The target is a STAS-like domain-containing protein from Bacillota, or possibly one domain of it: MNNSNSIKLVFDKTITRLAGYPYGEEIYEKQVKDHIDIQKPCTIYFPKNIESIASSFVQGFFSQIIDIIGFQGIEDNISIVSSSEELSEEILKMLI

The starting binder is a nanobody (VHH) of 122 residues: QVQLVESGGGVVQAGGSLRLSCAASGSTDGIFLSAWYRQAPGNVRRLVAAIVAKSGTTNYEDSVRGRFTISRDNAENTVSLQMNSLKPEDTAIYYCNVKYDDPARGDEGESWGQGTQVTVSS

Structure prediction before any mutation:
Amino acid sequence: MNNSNSIKLVFDKTITRLAGYPYGEEIYEKQVKDHIDIQKPCTIYFPKNIESIASSFVQGFFSQIIDIIGFQGIEDNISIVSSSEELSEEILKMLI
Amino acid sequence: QVQLVESGGGVVQAGGSLRLSCAASGSTDGIFLSAWYRQAPGNVRRLVAAIVAKSGTTNYEDSVRGRFTISRDNAENTVSLQMNSLKPEDTAIYYCNVKYDDPARGDEGESWGQGTQVTVSS
Repeated sequence: MNNSNSIKLVFDKTITRLAGYPYGEEIYEKQVKDHIDIQKPCTIYFPKNIESIASSFVQGFFSQIIDIIGFQGIEDNISIVSSSEELSEEILKMLI
Repeated sequence: QVQLVESGGGVVQAGGSLRLSCAASGSTDGIFLSAWYRQAPGNVRRLVAAIVAKSGTTNYEDSVRGRFTISRDNAENTVSLQMNSLKPEDTAIYYCNVKYDDPARGDEGESWGQGTQVTVSS
């Protein structure tokens, strides 16, 4: 991926809310882990049908990322794009 | 479903140390994040430190980094905050917080302790 270090997450189109720590871990493992370089600036896209996300999902999804680059590394490298700017900001705030 | 009890607060001279403890009971298996917050008079409650239950990775407010240490004992379901080199500006009510998966509600839960006072005199 020449000028993009990004991944678009895929979910069943009928799903509108993401919740659950193990589910967050699974999505990271299956869709992100080997597909982008989190030690460089990168973007993670949540599809438009996702309207809300629980902090349990966020914590599970980011758990291995936190282990590798820490909370500061997430602030420095990870951009979130989702159905709205408001949701994108909420996702990052849910880490704490 | 998760109840929290803090202990260890008190009055201490500047430069001294205190250790806060937070015991969790109830449905504790789902806890994924534990934290300490504090609230000084006239201020909002602010994060002091957090620890991820699975990995043990920690996060600290800048003003306490290097002085405070958060730790978690999974076997006893306790989280502790070791506070060294205390300053008068650390004076606050300290609150334990946990976030957990709540399968019965199909979502997540959050619990707070009632708070423990820490007063640092100059």

Numbering is sequential along each chain and follows no antibody scheme. The site comprises helical target residues, including Y21, E25, S55, S56, Q59, S63, I66, D67 and F71, and loop residues such as R17, A19, A54 and the C-terminal I96. The nanobody's CDR1 lies against Y21, Q59 and I96, CDR2 reaches E25 and the stretch from I66 to F71, and CDR3 meets R17, Y21 and the two serines. Every structure and binding outcome described here comes from computation rather than measurement. Each candidate makes one swap in the working design, the best so far, and is compared with it.

## Candidate 1: A53→V

The CDR2 swap A53→V is predicted to impair binding. Alanine makes no steady contact with the target, yet with valine the complex cannot be modelled reliably. The contacts do not explain this, though a branched side chain may disturb the loop's shape.

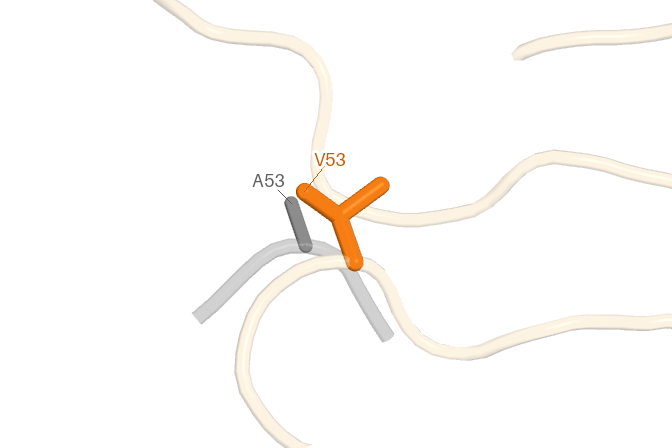
A53→V, with no target residue near enough to draw; close-ups show the old side chain in gray, the new in orange and target residues in blue. The close-ups each come from a single predicted structure, whose polar contacts are dashed; the text goes by what most predictions agree on, which may be fewer bonds.

## Candidate 2: F32→S

With F32→S in CDR1, predicted affinity falls. The phenylalanine ring rests against the target's Y21, S55, S56 and Q59, whereas the serine variant has no dependable placement. A small hydroxyl side chain probably leaves that space unfilled.

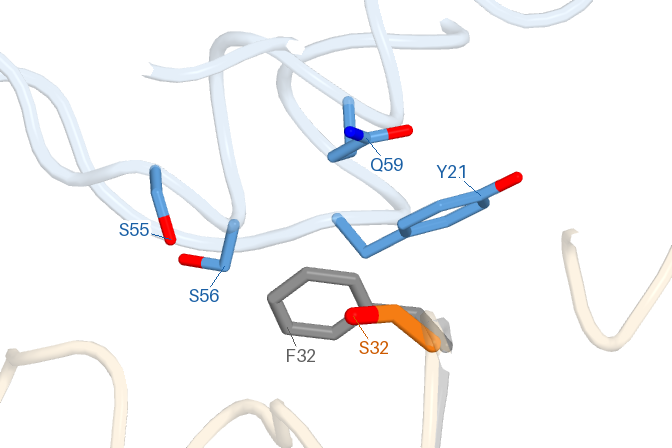
F32→S, overlaid on the earlier pose, with target Y21, S55, S56 and Q59.

## Candidate 3: F32→K

The swap F32→K is computed to be unfavorable, and the binding mode again becomes uncertain. Lysine is long but flexible and charged, which likely makes it a poor substitute for a flat ring beside the target's Y21 and Q59.

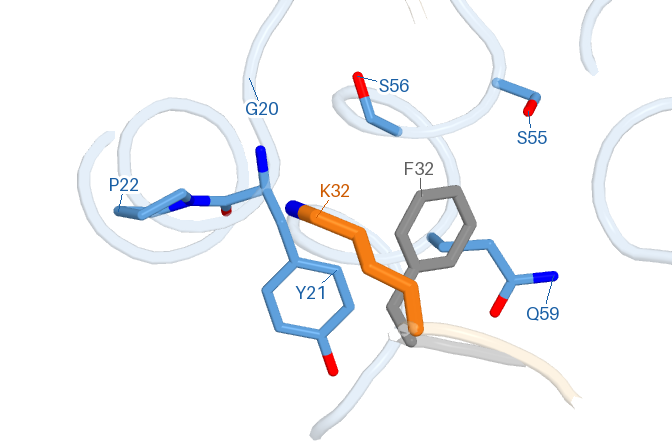
F32→K, overlaid on the earlier pose, with target residues including Y21, P22, S56 and Q59.

## Candidate 4: V52→P

Predicted affinity is essentially unchanged by V52→P in CDR2. Valine packs against the target's F71, while proline only grazes Q59. Binder K54 gains packing on target Y21, and binder E108 a hydrogen bond to target S56, which may offset the loss. The working design keeps valine.

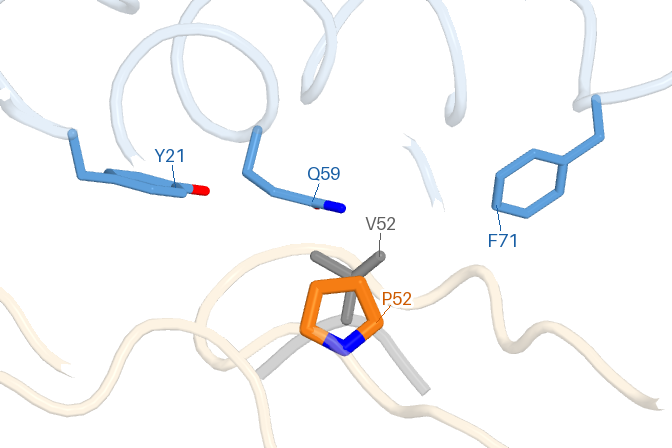
V52→P with target Y21, Q59 and F71.

## Candidate 5: L33→E

L33→E in CDR1 decreases predicted affinity. Leucine makes a hydrophobic contact with the target's I96, and the glutamate variant yields no trustworthy complex. A carboxylate is presumably costly to bury against an aliphatic side chain.

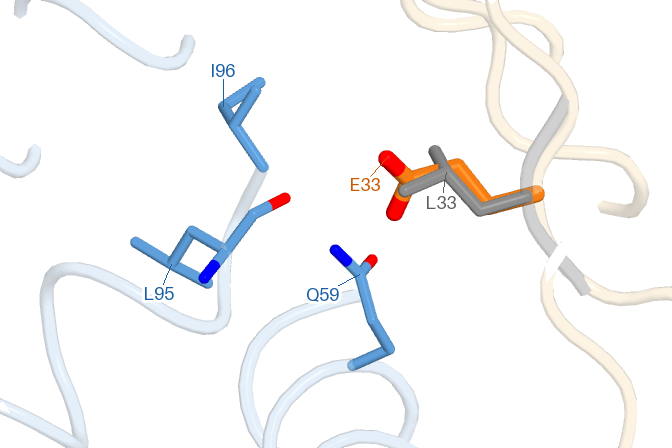
L33→E, overlaid on the earlier pose, with target Q59, L95 and I96.

## Candidate 6: S55→H

The binder's CDR2 swap S55→H is predicted to improve binding. Serine hydrogen-bonds to the target's D67; histidine instead packs against I66 and D67 and hydrogen-bonds to the backbone of S63. Its ring, which offers both surface and polar nitrogens, appears to outweigh the loss of a hydrogen bond between binder D101 and target S56. H55 enters the working design.

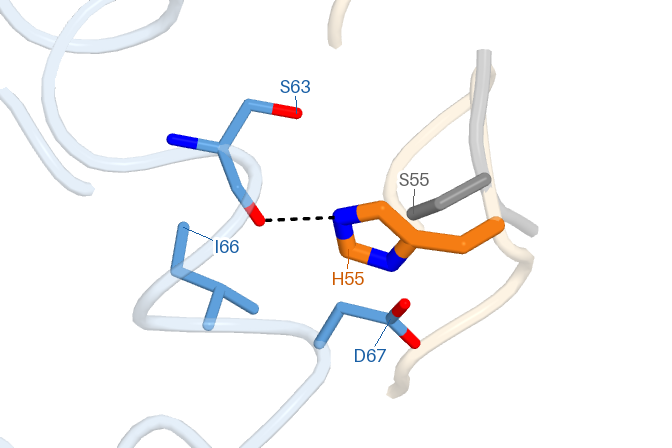
S55→H with target S63, I66 and D67.

## Candidate 7: D107→I

D107→I in CDR3 leaves predicted affinity about where it was. Aspartate forms a salt bridge with the target's R17, lies against A19 and hydrogen-bonds through its backbone to S56, while isoleucine holds no lasting contact. These interactions therefore seem to bring little net benefit. The swap is not retained.

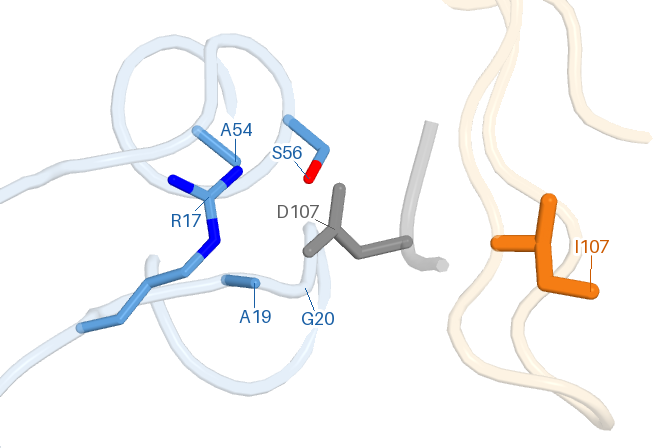
D107→I with target R17, A19, G20, A54 and S56.

## Candidate 8: F32→E

Predicted affinity falls sharply with F32→E. The ring that packs on the target's Y21, S56 and Q59 is gone, and no convincing pose emerges. Since serine, lysine and glutamate all fare worse, the position probably needs a large nonpolar surface.

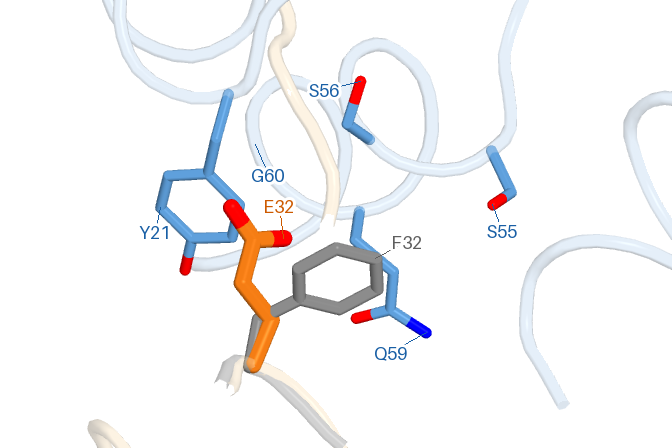
F32→E, overlaid on the earlier pose, with target Y21, S55, S56, Q59 and G60.

## Candidate 9: D107→S

With D107→S, predicted affinity rises. Like isoleucine, serine gives up the contacts with the target's R17, A19 and S56 and forms no steady new ones, so the contacts do not account for the gain. A small, neutral, polar residue may simply suit the loop better. S107 is carried forward alongside H55.

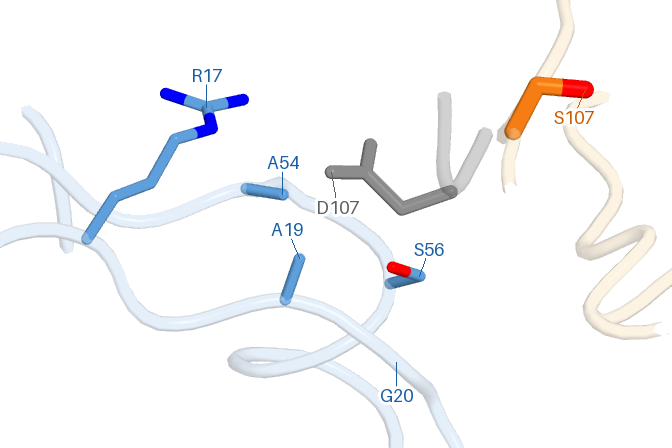
D107→S with target R17, A19, G20, A54 and S56.

## Candidate 10: E108→D

Shortening a CDR3 acid by E108→D is computed to be favorable. Glutamate hydrogen-bonds to the side chains and backbone of the target's S55 and S56. Aspartate keeps the bonds to S55, packs against A54 and forms a salt bridge with R17, the former partner of binder D107.

Elsewhere, binder F32 regains packing on target S55, the backbone of G106 bonds to target R17, and S107 settles against target A19. The shorter side chain plausibly lets the whole loop seat more closely. D108 joins the working design.

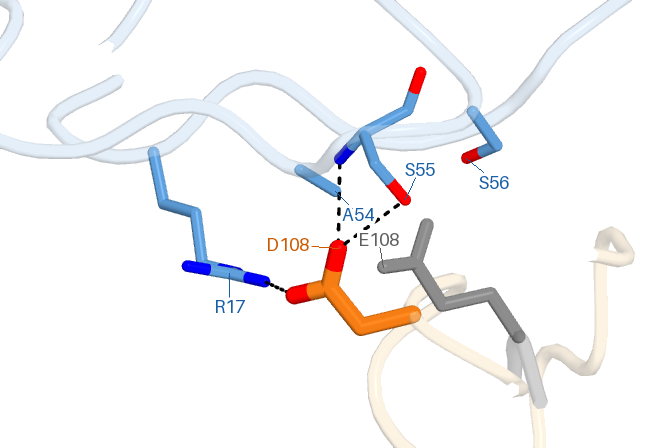
E108→D with target R17, A54, S55 and S56.

## Candidate 11: L33→R

L33→R is predicted to impair binding severely. Arginine scarcely reaches the target's I96, on which leucine packs. Binder H55 loses its bond to target S63, and S107 its contact with target A19 and its backbone pairing with S56, although D108 gains bonds to S56. Together with the glutamate result, this suggests that neither charge suits the position.

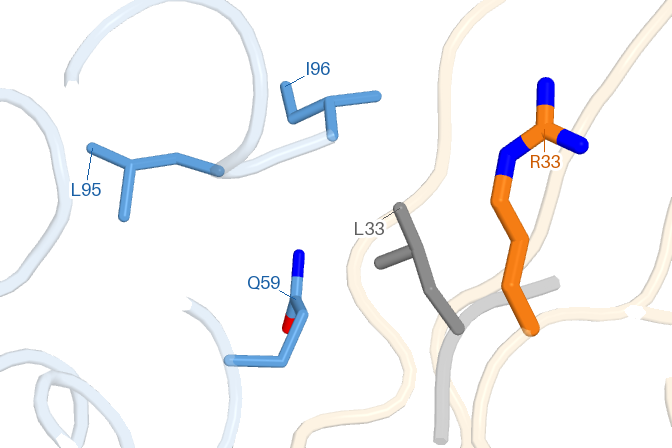
L33→R with target Q59, L95 and I96.

## Candidate 12: V52→M

Predicted affinity decreases greatly with V52→M. Methionine packs on the target's I66 rather than F71, and binder H55 loses both its own packing on I66 and its bond to the S63 backbone. Binder L33 also parts from target I96, and new packing by K54, H55 and D108 does not compensate. Given that compact proline was tolerated earlier, the longer chain may be crowding its neighbors.

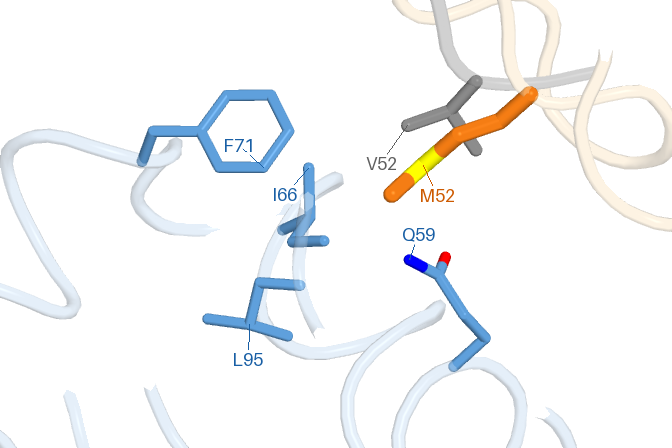
V52→M with target Q59, I66, F71 and L95.

## Candidate 13: S107→A

The swap S107→A lowers predicted affinity. In the working design, serine lies against the target's A19 and its backbone hydrogen-bonds with S56; alanine keeps none of this. Binder G106 and D108 both let go of target R17, and D108 gains bonds to target S56. The hydroxyl may help shape the loop, since small size alone is not enough.

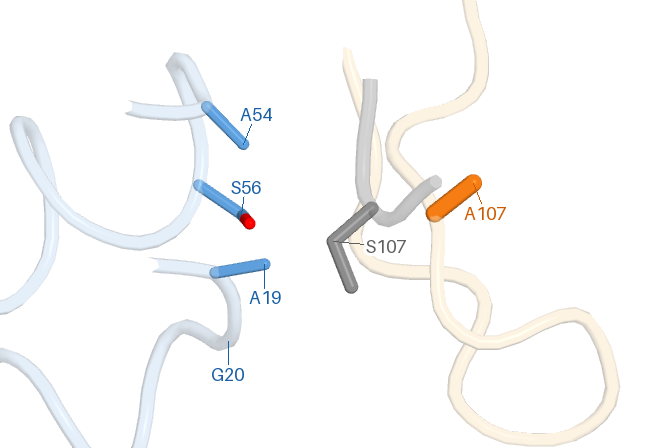
S107→A with target A19, G20, A54 and S56.

## Candidate 14: G106→K

G106→K in CDR3 is computed to be unfavorable. The backbone hydrogen bond to the target's R17 survives, but binder S107 loses its contacts with target A19 and S56 as D108 takes up bonds to S56. Glycine can adopt backbone angles that other residues resist, and this turn may depend on them.

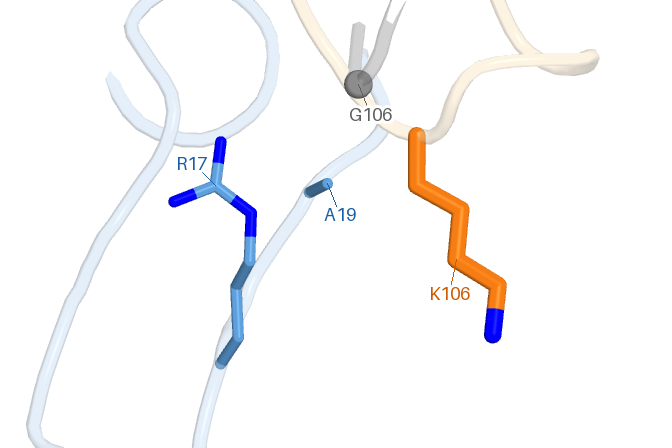
G106→K with target R17 and A19.

## Candidate 15: D101→L

With D101→L in CDR3, predicted affinity falls steeply. Leucine still packs on the target's Y21 and S56 but cannot reproduce aspartate's hydrogen bond to the Y21 backbone. Binder G106 loses target R17, S107 loses target A19 and its backbone pairing with S56, and D108 gains contacts with S56. The carboxylate seems to anchor the loop in a way that packing cannot.

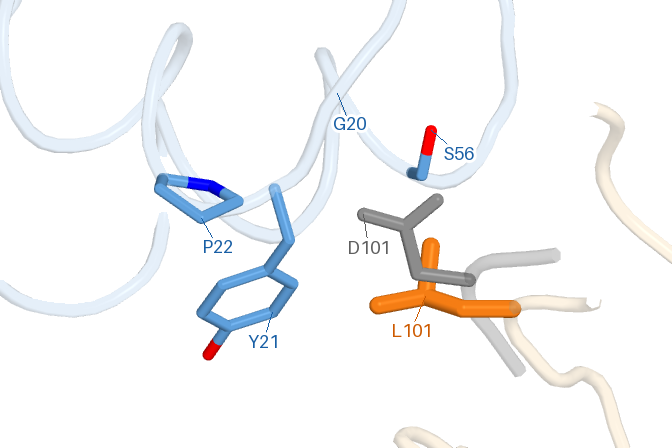
D101→L with target G20, Y21, P22 and S56.

## Candidate 16: L33→I

The conservative swap L33→I is predicted to impair binding substantially. Isoleucine keeps the contact with the target's I96 and adds one with Q59, while binder A50 also comes against I96. The contacts give no reason for the decline. Branching nearer the backbone may fit poorly, which would make leucine's shape matter as well as its hydrophobicity.

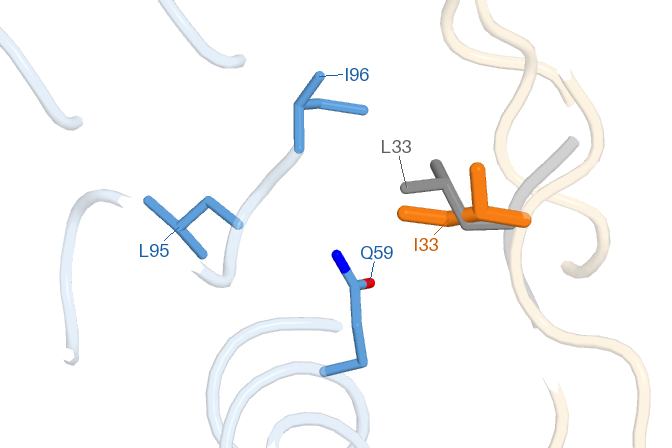
L33→I with target Q59, L95 and I96.

## Candidate 17: G106→S

A large decrease in predicted affinity follows G106→S. The backbone bond to the target's R17 disappears, and serine only brushes A19. Binder F32 loses target S55, and S107 loses target A19 and its backbone pairing with S56, while D108 again bonds to S56. That a small side chain is disfavored as well as a long one supports a need for glycine's backbone freedom.

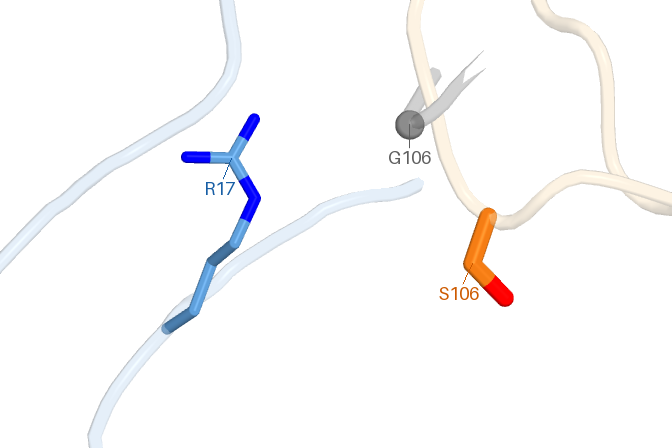
G106→S with target R17.

## Candidate 18: D108→Y

D108→Y is computed to be strongly unfavorable. Aspartate ties together the target's R17, A54 and S55, whereas the tyrosine variant cannot be placed with confidence. A bulky neutral ring forms no salt bridge and is probably too large for a spot where aspartate does better than glutamate.

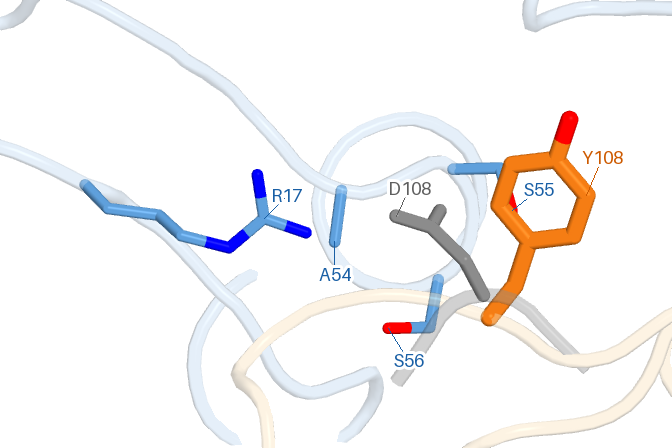
D108→Y, overlaid on the earlier pose, with target R17, A54, S55 and S56.

## Candidate 19: T57→F

Predicted affinity falls markedly with T57→F in CDR2. Threonine packs on the target's I66 and F71; phenylalanine keeps F71 but exchanges I66 for I96. Binder N59 loses target F71, and S107 loses target A19 and its backbone pairing with S56, despite new contacts from A50 and H55. The ring may wedge into a patch that is already filled, shifting the nanobody.

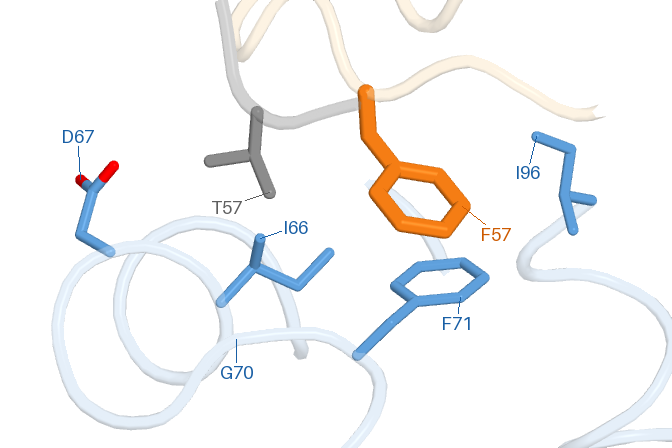
T57→F with target I66, D67, G70, F71 and I96.

## The final design and the target's preferences

The best design overall is candidate 10, which carries S55→H, D107→S and E108→D: QVQLVESGGGVVQAGGSLRLSCAASGSTDGIFLSAWYRQAPGNVRRLVAAIVAKHGTTNYEDSVRGRFTISRDNAENTVSLQMNSLKPEDTAIYYCNVKYDDPARGSDGESWGQGTQVTVSS

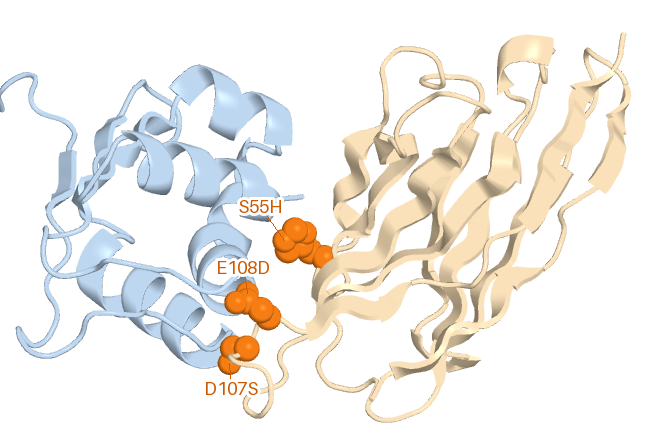
The whole final complex, with the target in pale blue, the binder in pale orange and the side chains that differ from the start as orange spheres.

Its predicted binding is far better than that of the starting nanobody, although the modelled interface is only moderately confident.

In CDR1, the predictions favor an aromatic ring at 32 against the target's Y21, S55, S56 and Q59, and leucine specifically at 33 against target I96. In CDR2, they favor alanine at 53, histidine at 55 along the target's S63, I66 and D67, and compact residues at 52 and 57 beside target F71. Binder L47, N59 and K54, the last in a salt bridge with target E25, also lie in the interface but were never varied.

In CDR3, the predictions favor precise polar contacts: aspartate at 101 for the backbone of target Y21, glycine at 106 and serine at 107 beside target R17, A19 and S56, and a short acid at 108 joining target R17 and S55. They disfavor charge at binder positions 32 and 33, added bulk at 52, 53, 57 and 108, the loss of the acid at 101, and side chains at 106, even where the swap brings new contacts.